# Nanobody substitutions at a modelled interface with PurS

The target was the phosphoribosylformylglycinamidine synthase subunit PurS from Bacteroidota.

Target sequence: MQFEVEVNVMPQRALLDPQGRAVKNTLQQAGYQGVVDVRIGKHIVLSLEANSEDEARQQVNTLCAKVLSNPVMEGFEYSIKAL

Starting nanobody, numbered sequentially along the chain: QVQLQESGGGLVQAGGSLRLSCAASGSTSSIIAMGWYRQAPGKEREFVAGINLDDKTLYADSVKGRFTISRDNDTVYLQMNSLKPEDTAVYYCAALAIVEGPRVRTQAYWGQGTQVTVSS

Modelled complex:
Amino acid sequence: MQFEVEVNVMPQRALLDPQGRAVKNTLQQAGYQGVVDVRIGKHIVLSLEANSEDEARQQVNTLCAKVLSNPVMEGFEYSIKAL
Amino acid sequence: QVQLQESGGGLVQAGGSLRLSCAASGSTSSIIAMGWYRQAPGKEREFVAGINLDDKTLYADSVKGRFTISRDNDTVYLQMNSLKPEDTAVYYCAALAIVEGPRVRTQAYWGQGTQVTVSS
């Protein structure tokens, strides 16, 4: 079976986000002083083959935790559907 | 549900050492990373050190070489050596766990925090 997976990876809410801070500073220097916070993440779409949805979810959990994110610094969410 | 219990904070002179501990309980099989964060008054909470399921570690530049994170099952430790006054903060243990649902997501769980004070 083939599955489509949409993953969002974001810096953890309570943490410093260097990329988001850099963008915030640039926006404020450009005159957008009302911008108080910027958070930057990744949106990842992938497809995979698995024998069942449960097997696919186990594989996606592993991919997200070990490869697609750094769970020390980031959280993720995903949805999965059969194709 | 994950609960975190911290211990080991206190007052120490500069150059000294402390060891923090954090025990996780509850749904610990869903945990994919644990770590330590700190917040000084008037500053944003910042990352200190973290460890994942493969025992791969990551450290903030400001503590690298002085702090060591380790894990024994559902307990993480932070060995803090060569402490400086700038290390003074409330130290929080955190765990990131997978939560099942229509969209699978991660959820952060936080301890109550333990005060570390480094006097000069």

All structures and binding effects described here were inferred by computation, not observed in experiments.

## CDR3 along the target strand

Round 1 introduced G50S in CDR2 and R103S in CDR3, giving a far poorer predicted binder than the starting design. Binder Arg103 had formed a salt bridge with target Glu77, lain against Tyr78 and Ser79, and hydrogen-bonded to Ser79, while binder Gly50 had only grazed target Val72. The variant could not be placed reliably, so the responsible change was unclear. The starting design remained the incumbent.

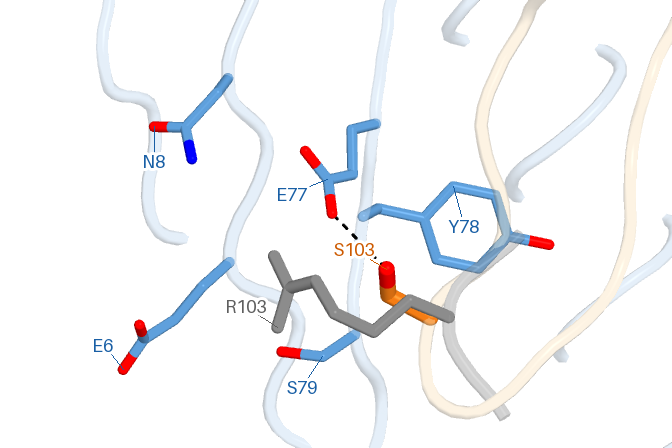
R103S near target Glu77, Tyr78 and Ser79, with the old side chain in gray, the new one in orange and target residues in blue. Only one of the repeated predictions is pictured each time, with dashes for its possible hydrogen bonds; the discussion ignores those that don't recur across predictions.

In round 2, R103E with T106P was predicted to be severely damaging, and no dependable binding geometry emerged. Glutamate at binder position 103 would bring a like charge toward target Glu77. Proline, lacking an amide hydrogen, could disrupt the backbone pairing that binder Thr106 had made with target Phe76. Either might have contributed.

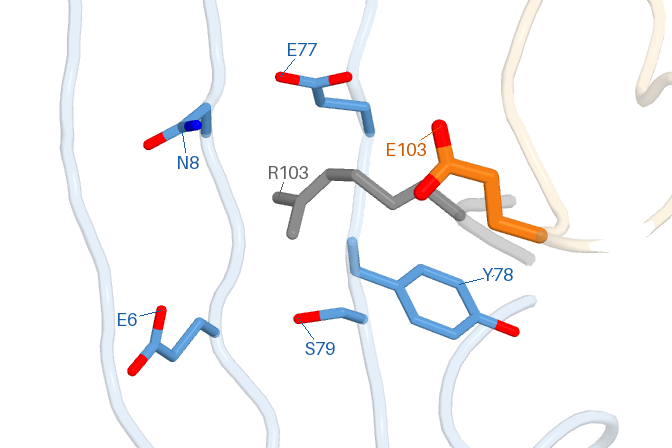
R103E near target Glu77, Tyr78 and Ser79, with the variant overlaid on the earlier design's pose.

Round 3 paired R103I with A108N, which was predicted to be helpful, and the variant became the incumbent. Binder Ile103 gave up the salt bridge but rested against target Glu77, and binder Asn108 came within reach of target Gln12. Elsewhere, binder Glu100 gained a hydrogen bond to target Asn61, and binder Thr106 met target Gly75. The salt bridge thus appeared dispensable, although neither substitution could be credited alone.

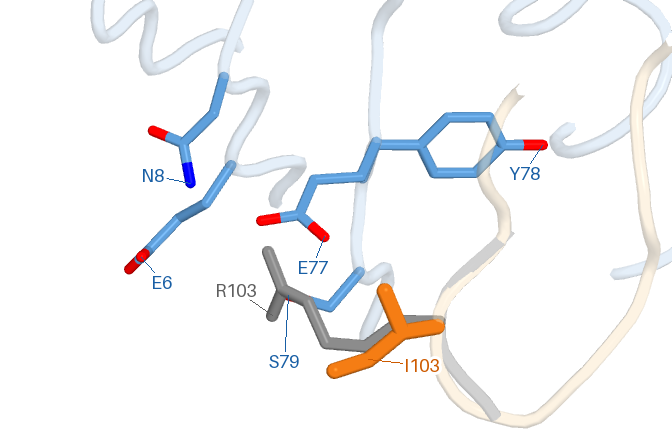
R103I beside target Glu77, Tyr78 and Ser79.

G50I and V104F, combined in round 4, were predicted to be highly harmful. Binder Val104 had lain against target Tyr78 and paired with its backbone, but the variant had no trustworthy placement. Both substitutions added bulk, so crowding at either site was possible.

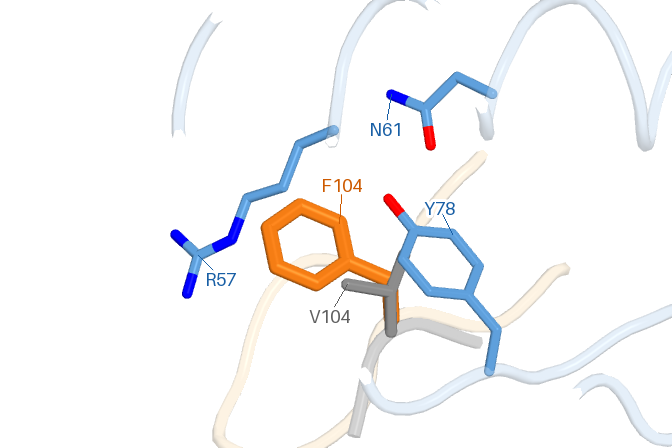
V104F with target Arg57, Asn61 and Tyr78.

## CDR2 and the sides of CDR3

Round 5 tested I51G and L58M in CDR2. The pair was predicted to be harmless but brought no gain, and the incumbent stayed. Binder Met58 covered target Val72 and Met73 as leucine had, consistent with one flexible hydrophobic chain replacing another, and binder position 51 remained peripheral. Binder Ala33 and Thr106 lost their contacts with target Val72 and Gly75, respectively, at no evident cost.

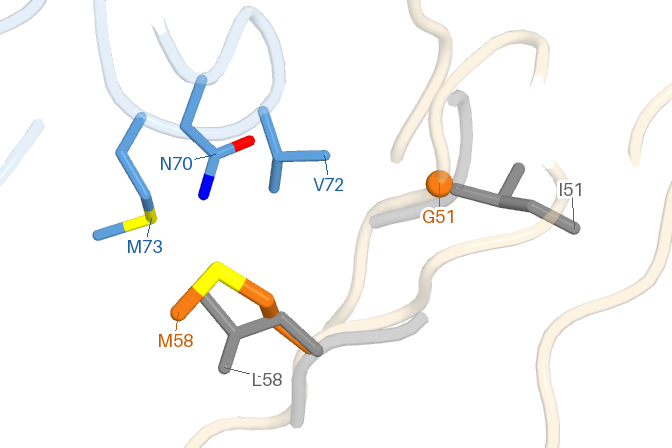
L58M and I51G near target Asn70, Val72 and Met73.

In round 6, G50S with L58I produced a much poorer predicted binder. Binder Ser50 now pressed against target Val72, and binder Ile58 retained both of leucine's partners. The contacts lost elsewhere matched those of round 5, so they did not explain the drop. All three variants replacing binder Gly50 had fared very poorly, suggesting little room for a side chain, though each carried a second change.

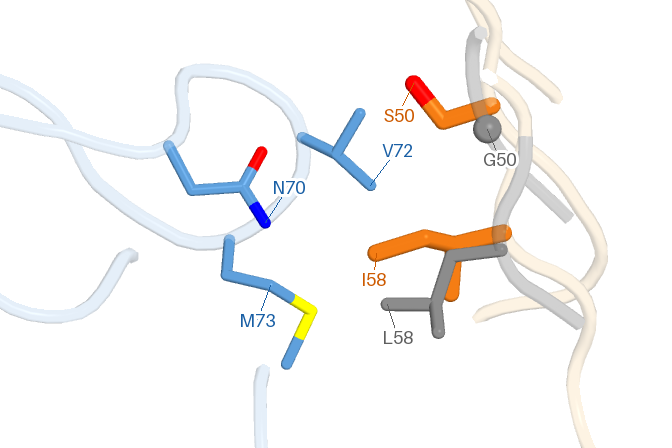
L58I and G50S near target Asn70, Val72 and Met73.

Round 7 brought I103L and V104Y, together predicted to be harmful. Binder Leu103 spread across target Glu77, Tyr78 and Ser79, while binder Tyr104 kept the backbone pairing and added a hydrogen bond to target Arg57. However, binder Gly101 and Glu100 lost their hydrogen bonds to target Arg57 and Asn61, respectively, and binder Ala33 left target Val72. The larger ring may have displaced the neighbouring part of CDR3.

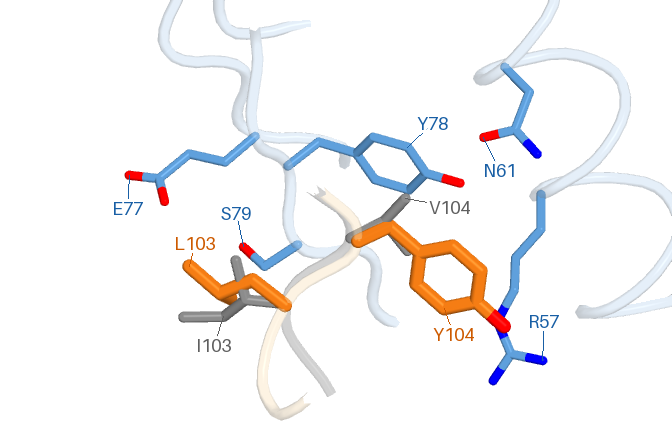
V104Y and I103L among target Arg57, Asn61, Glu77, Tyr78 and Ser79.

For round 8, I98F was joined by R105K, and the combination was predicted to be very damaging. Binder Ile98 had fitted against target Asn61 and Phe76, whereas phenylalanine only brushed Asn61. Binder Glu100 also lost its bond to that target residue. Since binder Lys105 preserved the contact with target Glu77, a poor fit of the aromatic ring was the likelier, though unproven, cause.

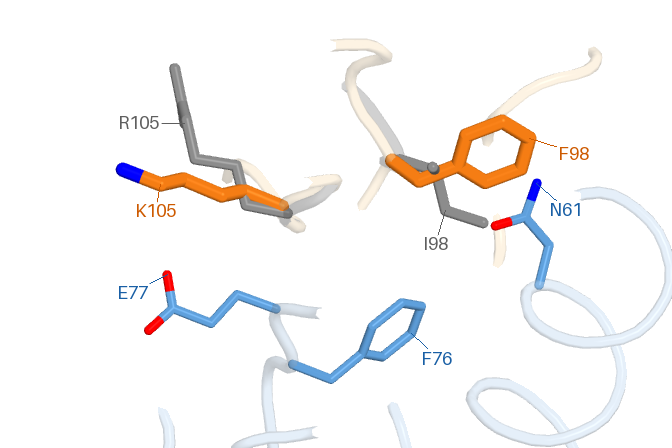
R105K and I98F near target Asn61, Phe76 and Glu77.

The round 9 substitutions, I51L and I103V, were predicted to be tolerated, with no advantage over the incumbent. Binder Leu51 stayed at the fringe of target Val72, and binder Val103 still leaned on target Glu77. A shorter branched side chain appeared sufficient for that contact.

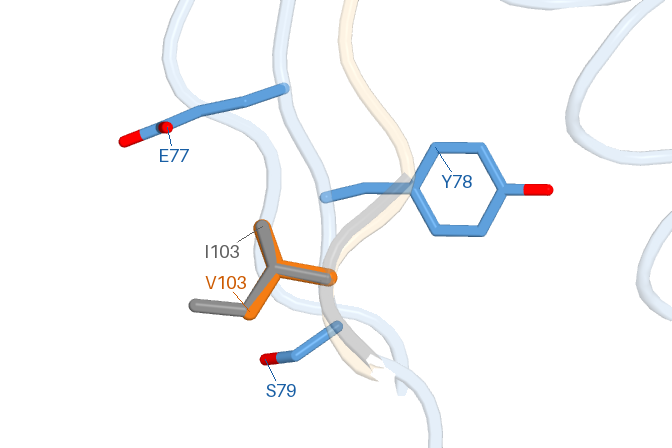
I103V beside target Glu77, Tyr78 and Ser79.

## The target's Pro71 loop and its surroundings

Round 10 introduced L58Q and T106Q, which were predicted to be advantageous and were carried forward. Binder Gln58 exchanged hydrophobic contact with target Val72 and Met73 for a hydrogen bond to Asn70. Binder Gln106 kept the backbone pairing with target Phe76 and, in place of threonine's additional bond there, reached the backbones of Pro71 and Glu74. It also lay against target Pro71, Gly75 and Phe76. Glutamine's length and terminal amide plausibly suited these polar groups, although the two contributions were not separated.

The surrounding contacts shifted as well. Binder Tyr37 gained a hydrogen bond to the backbone of target Val72, and binder Glu44 and Leu96 met target Leu16 and Val72, respectively. Binder Ile32 drew away from target Phe76, and binder Ala33 from target Pro71 and Val72.

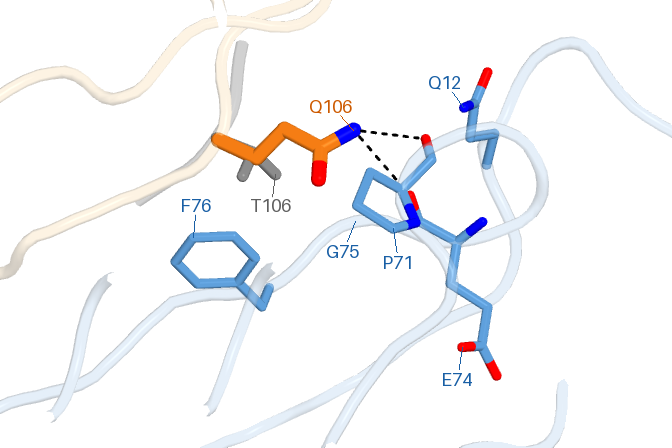
T106Q with target Pro71, Glu74, Gly75 and Phe76.

In round 11, M34F and V104E gave a poorer predicted binder. Binder Phe34, in CDR1, only skimmed target Val72. Binder Glu104 kept its contacts with target Tyr78 and formed a salt bridge with Arg57, but the incumbent's bridge from binder Glu100 to that arginine disappeared. As in round 7, a new bond from position 104 seemed to replace an existing one instead of adding to it.

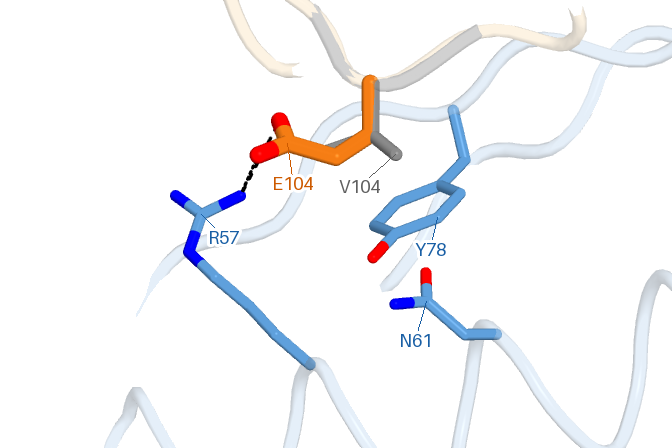
V104E with target Arg57, Asn61 and Tyr78.

Round 12 combined L96F with I103L, a pairing predicted to be harmless but no improvement, and it was not retained. Binder Phe96 added target Gln12 to leucine's partners, Pro71 and Val72, while binder Leu103 moved from target Glu77 to Ser79. Binder Asn108 lost the hydrogen bond it had been making to target Gln12, so gains and losses may have cancelled.

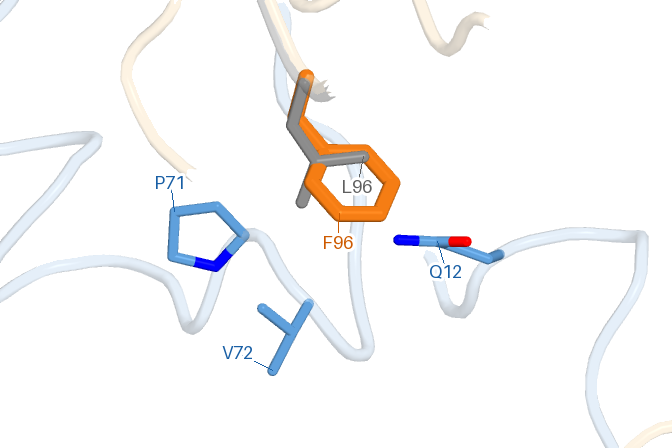
L96F near target Gln12, Pro71 and Val72.

I98V and N108D followed in round 13 and were predicted to be strongly harmful, leaving the binder's position on the target uncertain. Valine shortened the side chain facing target Asn61 and Phe76, and aspartate put a charge where binder Asn108 had bonded to target Gln12. Together with round 8, this hinted that position 98 needed isoleucine's particular shape, although neither round isolated it.

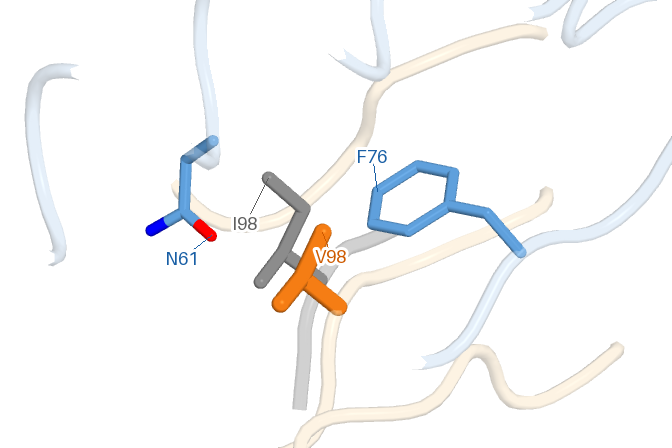
I98V facing target Asn61 and Phe76.

Round 14 paired L96F with N108A, yielding a better predicted binder that became the incumbent. Binder Phe96 lay against target Gln12 and Val72 but not Pro71, and the restored Ala108 gave up the hydrogen bond to target Gln12. Binder Ile32, Ala33 and Trp110 regained contact with target Phe76, Pro71 and Ala14, respectively. Because L96F had brought no net gain in round 12, its value seemed to depend on the accompanying residues. Alanine may have left the ring more room beside target Gln12.

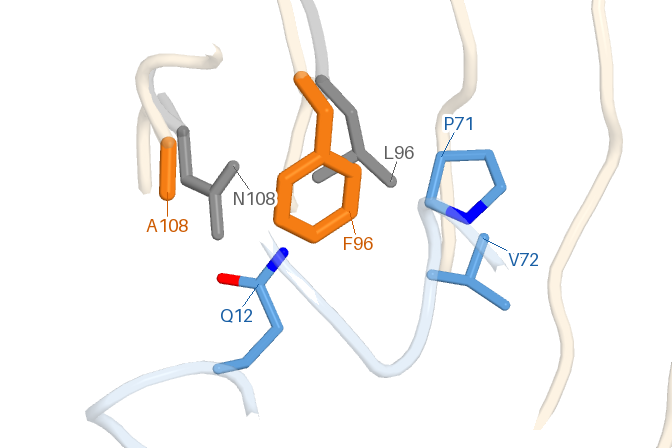
L96F and N108A near target Gln12, Pro71 and Val72.

## CDR1 and CDR3 across the target's helix and loops

In round 15, I32F with F96Y was predicted to be tolerated without benefit, and the incumbent was kept. Binder Phe32 held target Ala65 and Pro71 but not Phe76. The hydroxyl-bearing Tyr96 of the binder preserved phenylalanine's contacts and added a hydrogen bond to target Gln12. Any gain may have been offset as binder Ala33 and Trp110 parted from target Pro71 and Ala14.

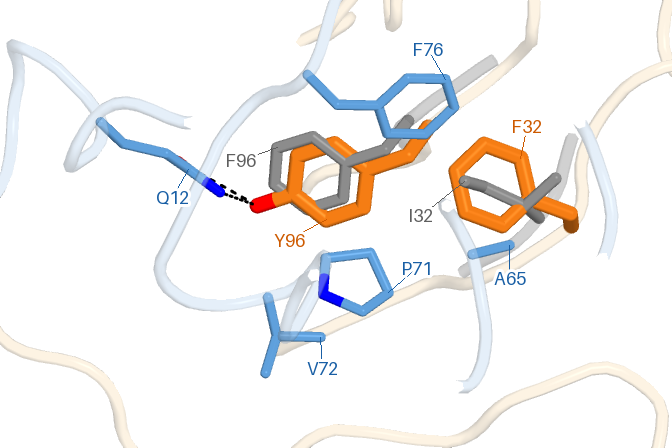
I32F and F96Y among target Gln12, Ala65, Pro71, Val72 and Phe76.

Round 16 tested I32M and G101W, which were predicted to be damaging. Binder Met32 kept only target Phe76, losing Ala65 and Pro71. Binder Trp101 made no lasting contact, and target Arg57 lost both its hydrogen bond to the backbone of binder Gly101 and its salt bridge with binder Glu100. Glycine may have allowed a loop conformation that tryptophan could not adopt.

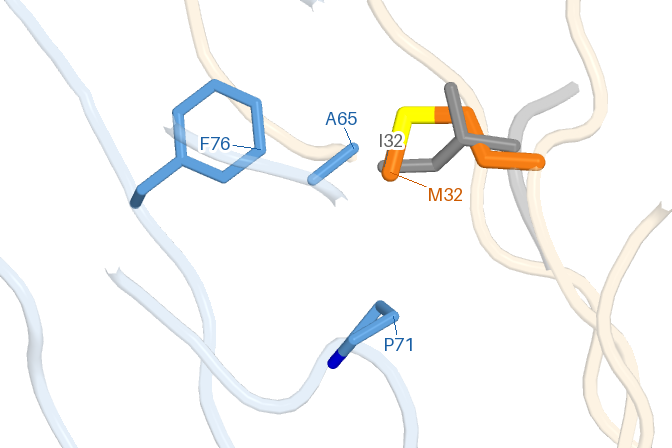
I32M near target Ala65, Pro71 and Phe76.

F96G and E100D were combined in round 17 and predicted to be harmful. Glycine removed the ring that had covered target Gln12 and Val72. Binder Asp100, one methylene shorter than glutamate, no longer formed a salt bridge with target Arg57. A new contact between binder Arg45 and target Ala14 apparently did not compensate.

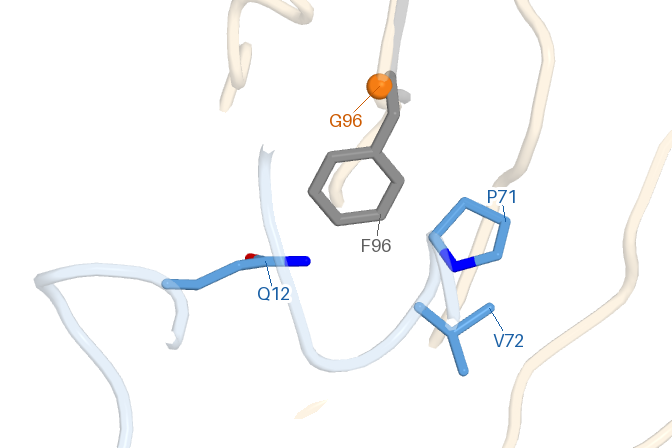
F96G near target Gln12, Pro71 and Val72.

## The interface as a whole

The round 14 design was the best overall and a far better predicted binder than the start, with a confidently modelled interface. It carried L58Q, L96F, R103I and T106Q.

Final sequence: QVQLQESGGGLVQAGGSLRLSCAASGSTSSIIAMGWYRQAPGKEREFVAGINLDDKTQYADSVKGRFTISRDNDTVYLQMNSLKPEDTAVYYCAAFAIVEGPIVRQQAYWGQGTQVTVSS

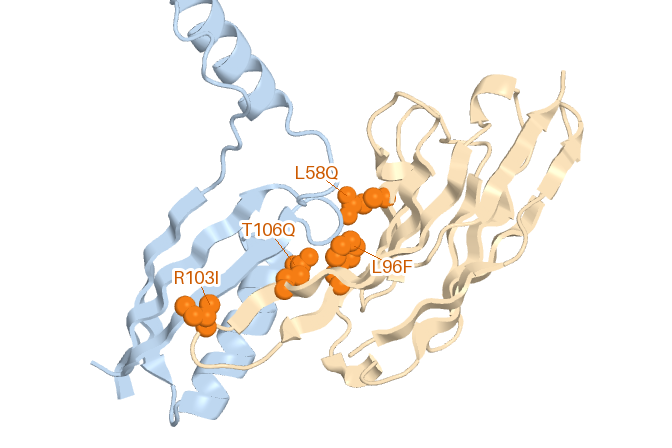
The final complex, with the target in pale blue, the binder in pale orange and side chains that differ from the start as orange spheres.

The predictions favored a CDR3 that paired its backbone with target Tyr78 and Phe76 through binder positions 104 and 106. They favored valine at 104, an aliphatic residue at 103 beside target Glu77, and glutamines at 106 and 58 to hydrogen-bond around target Asn70 to Glu74. Target Arg57 was best served by binder Glu100 and Gly101.

The preferred hydrophobic contacts came from binder Ile98 against target Asn61 and Phe76, binder Ile32 against target Ala65, Pro71 and Phe76, and an aromatic residue at binder position 96, accompanied by Ala108, against target Gln12 and Val72. Binder framework residues Tyr37, Glu44, Phe47 and Trp110 were never varied and engaged target Leu15, Arg21, Met73 and Ala14, respectively.

With the caveat that substitutions always came in pairs, the predictions argued against replacing binder Gly50 or Ile98, placing aromatic or acidic residues at 104, using serine or glutamate at 103 or proline at 106, and disturbing the loop that held target Arg57.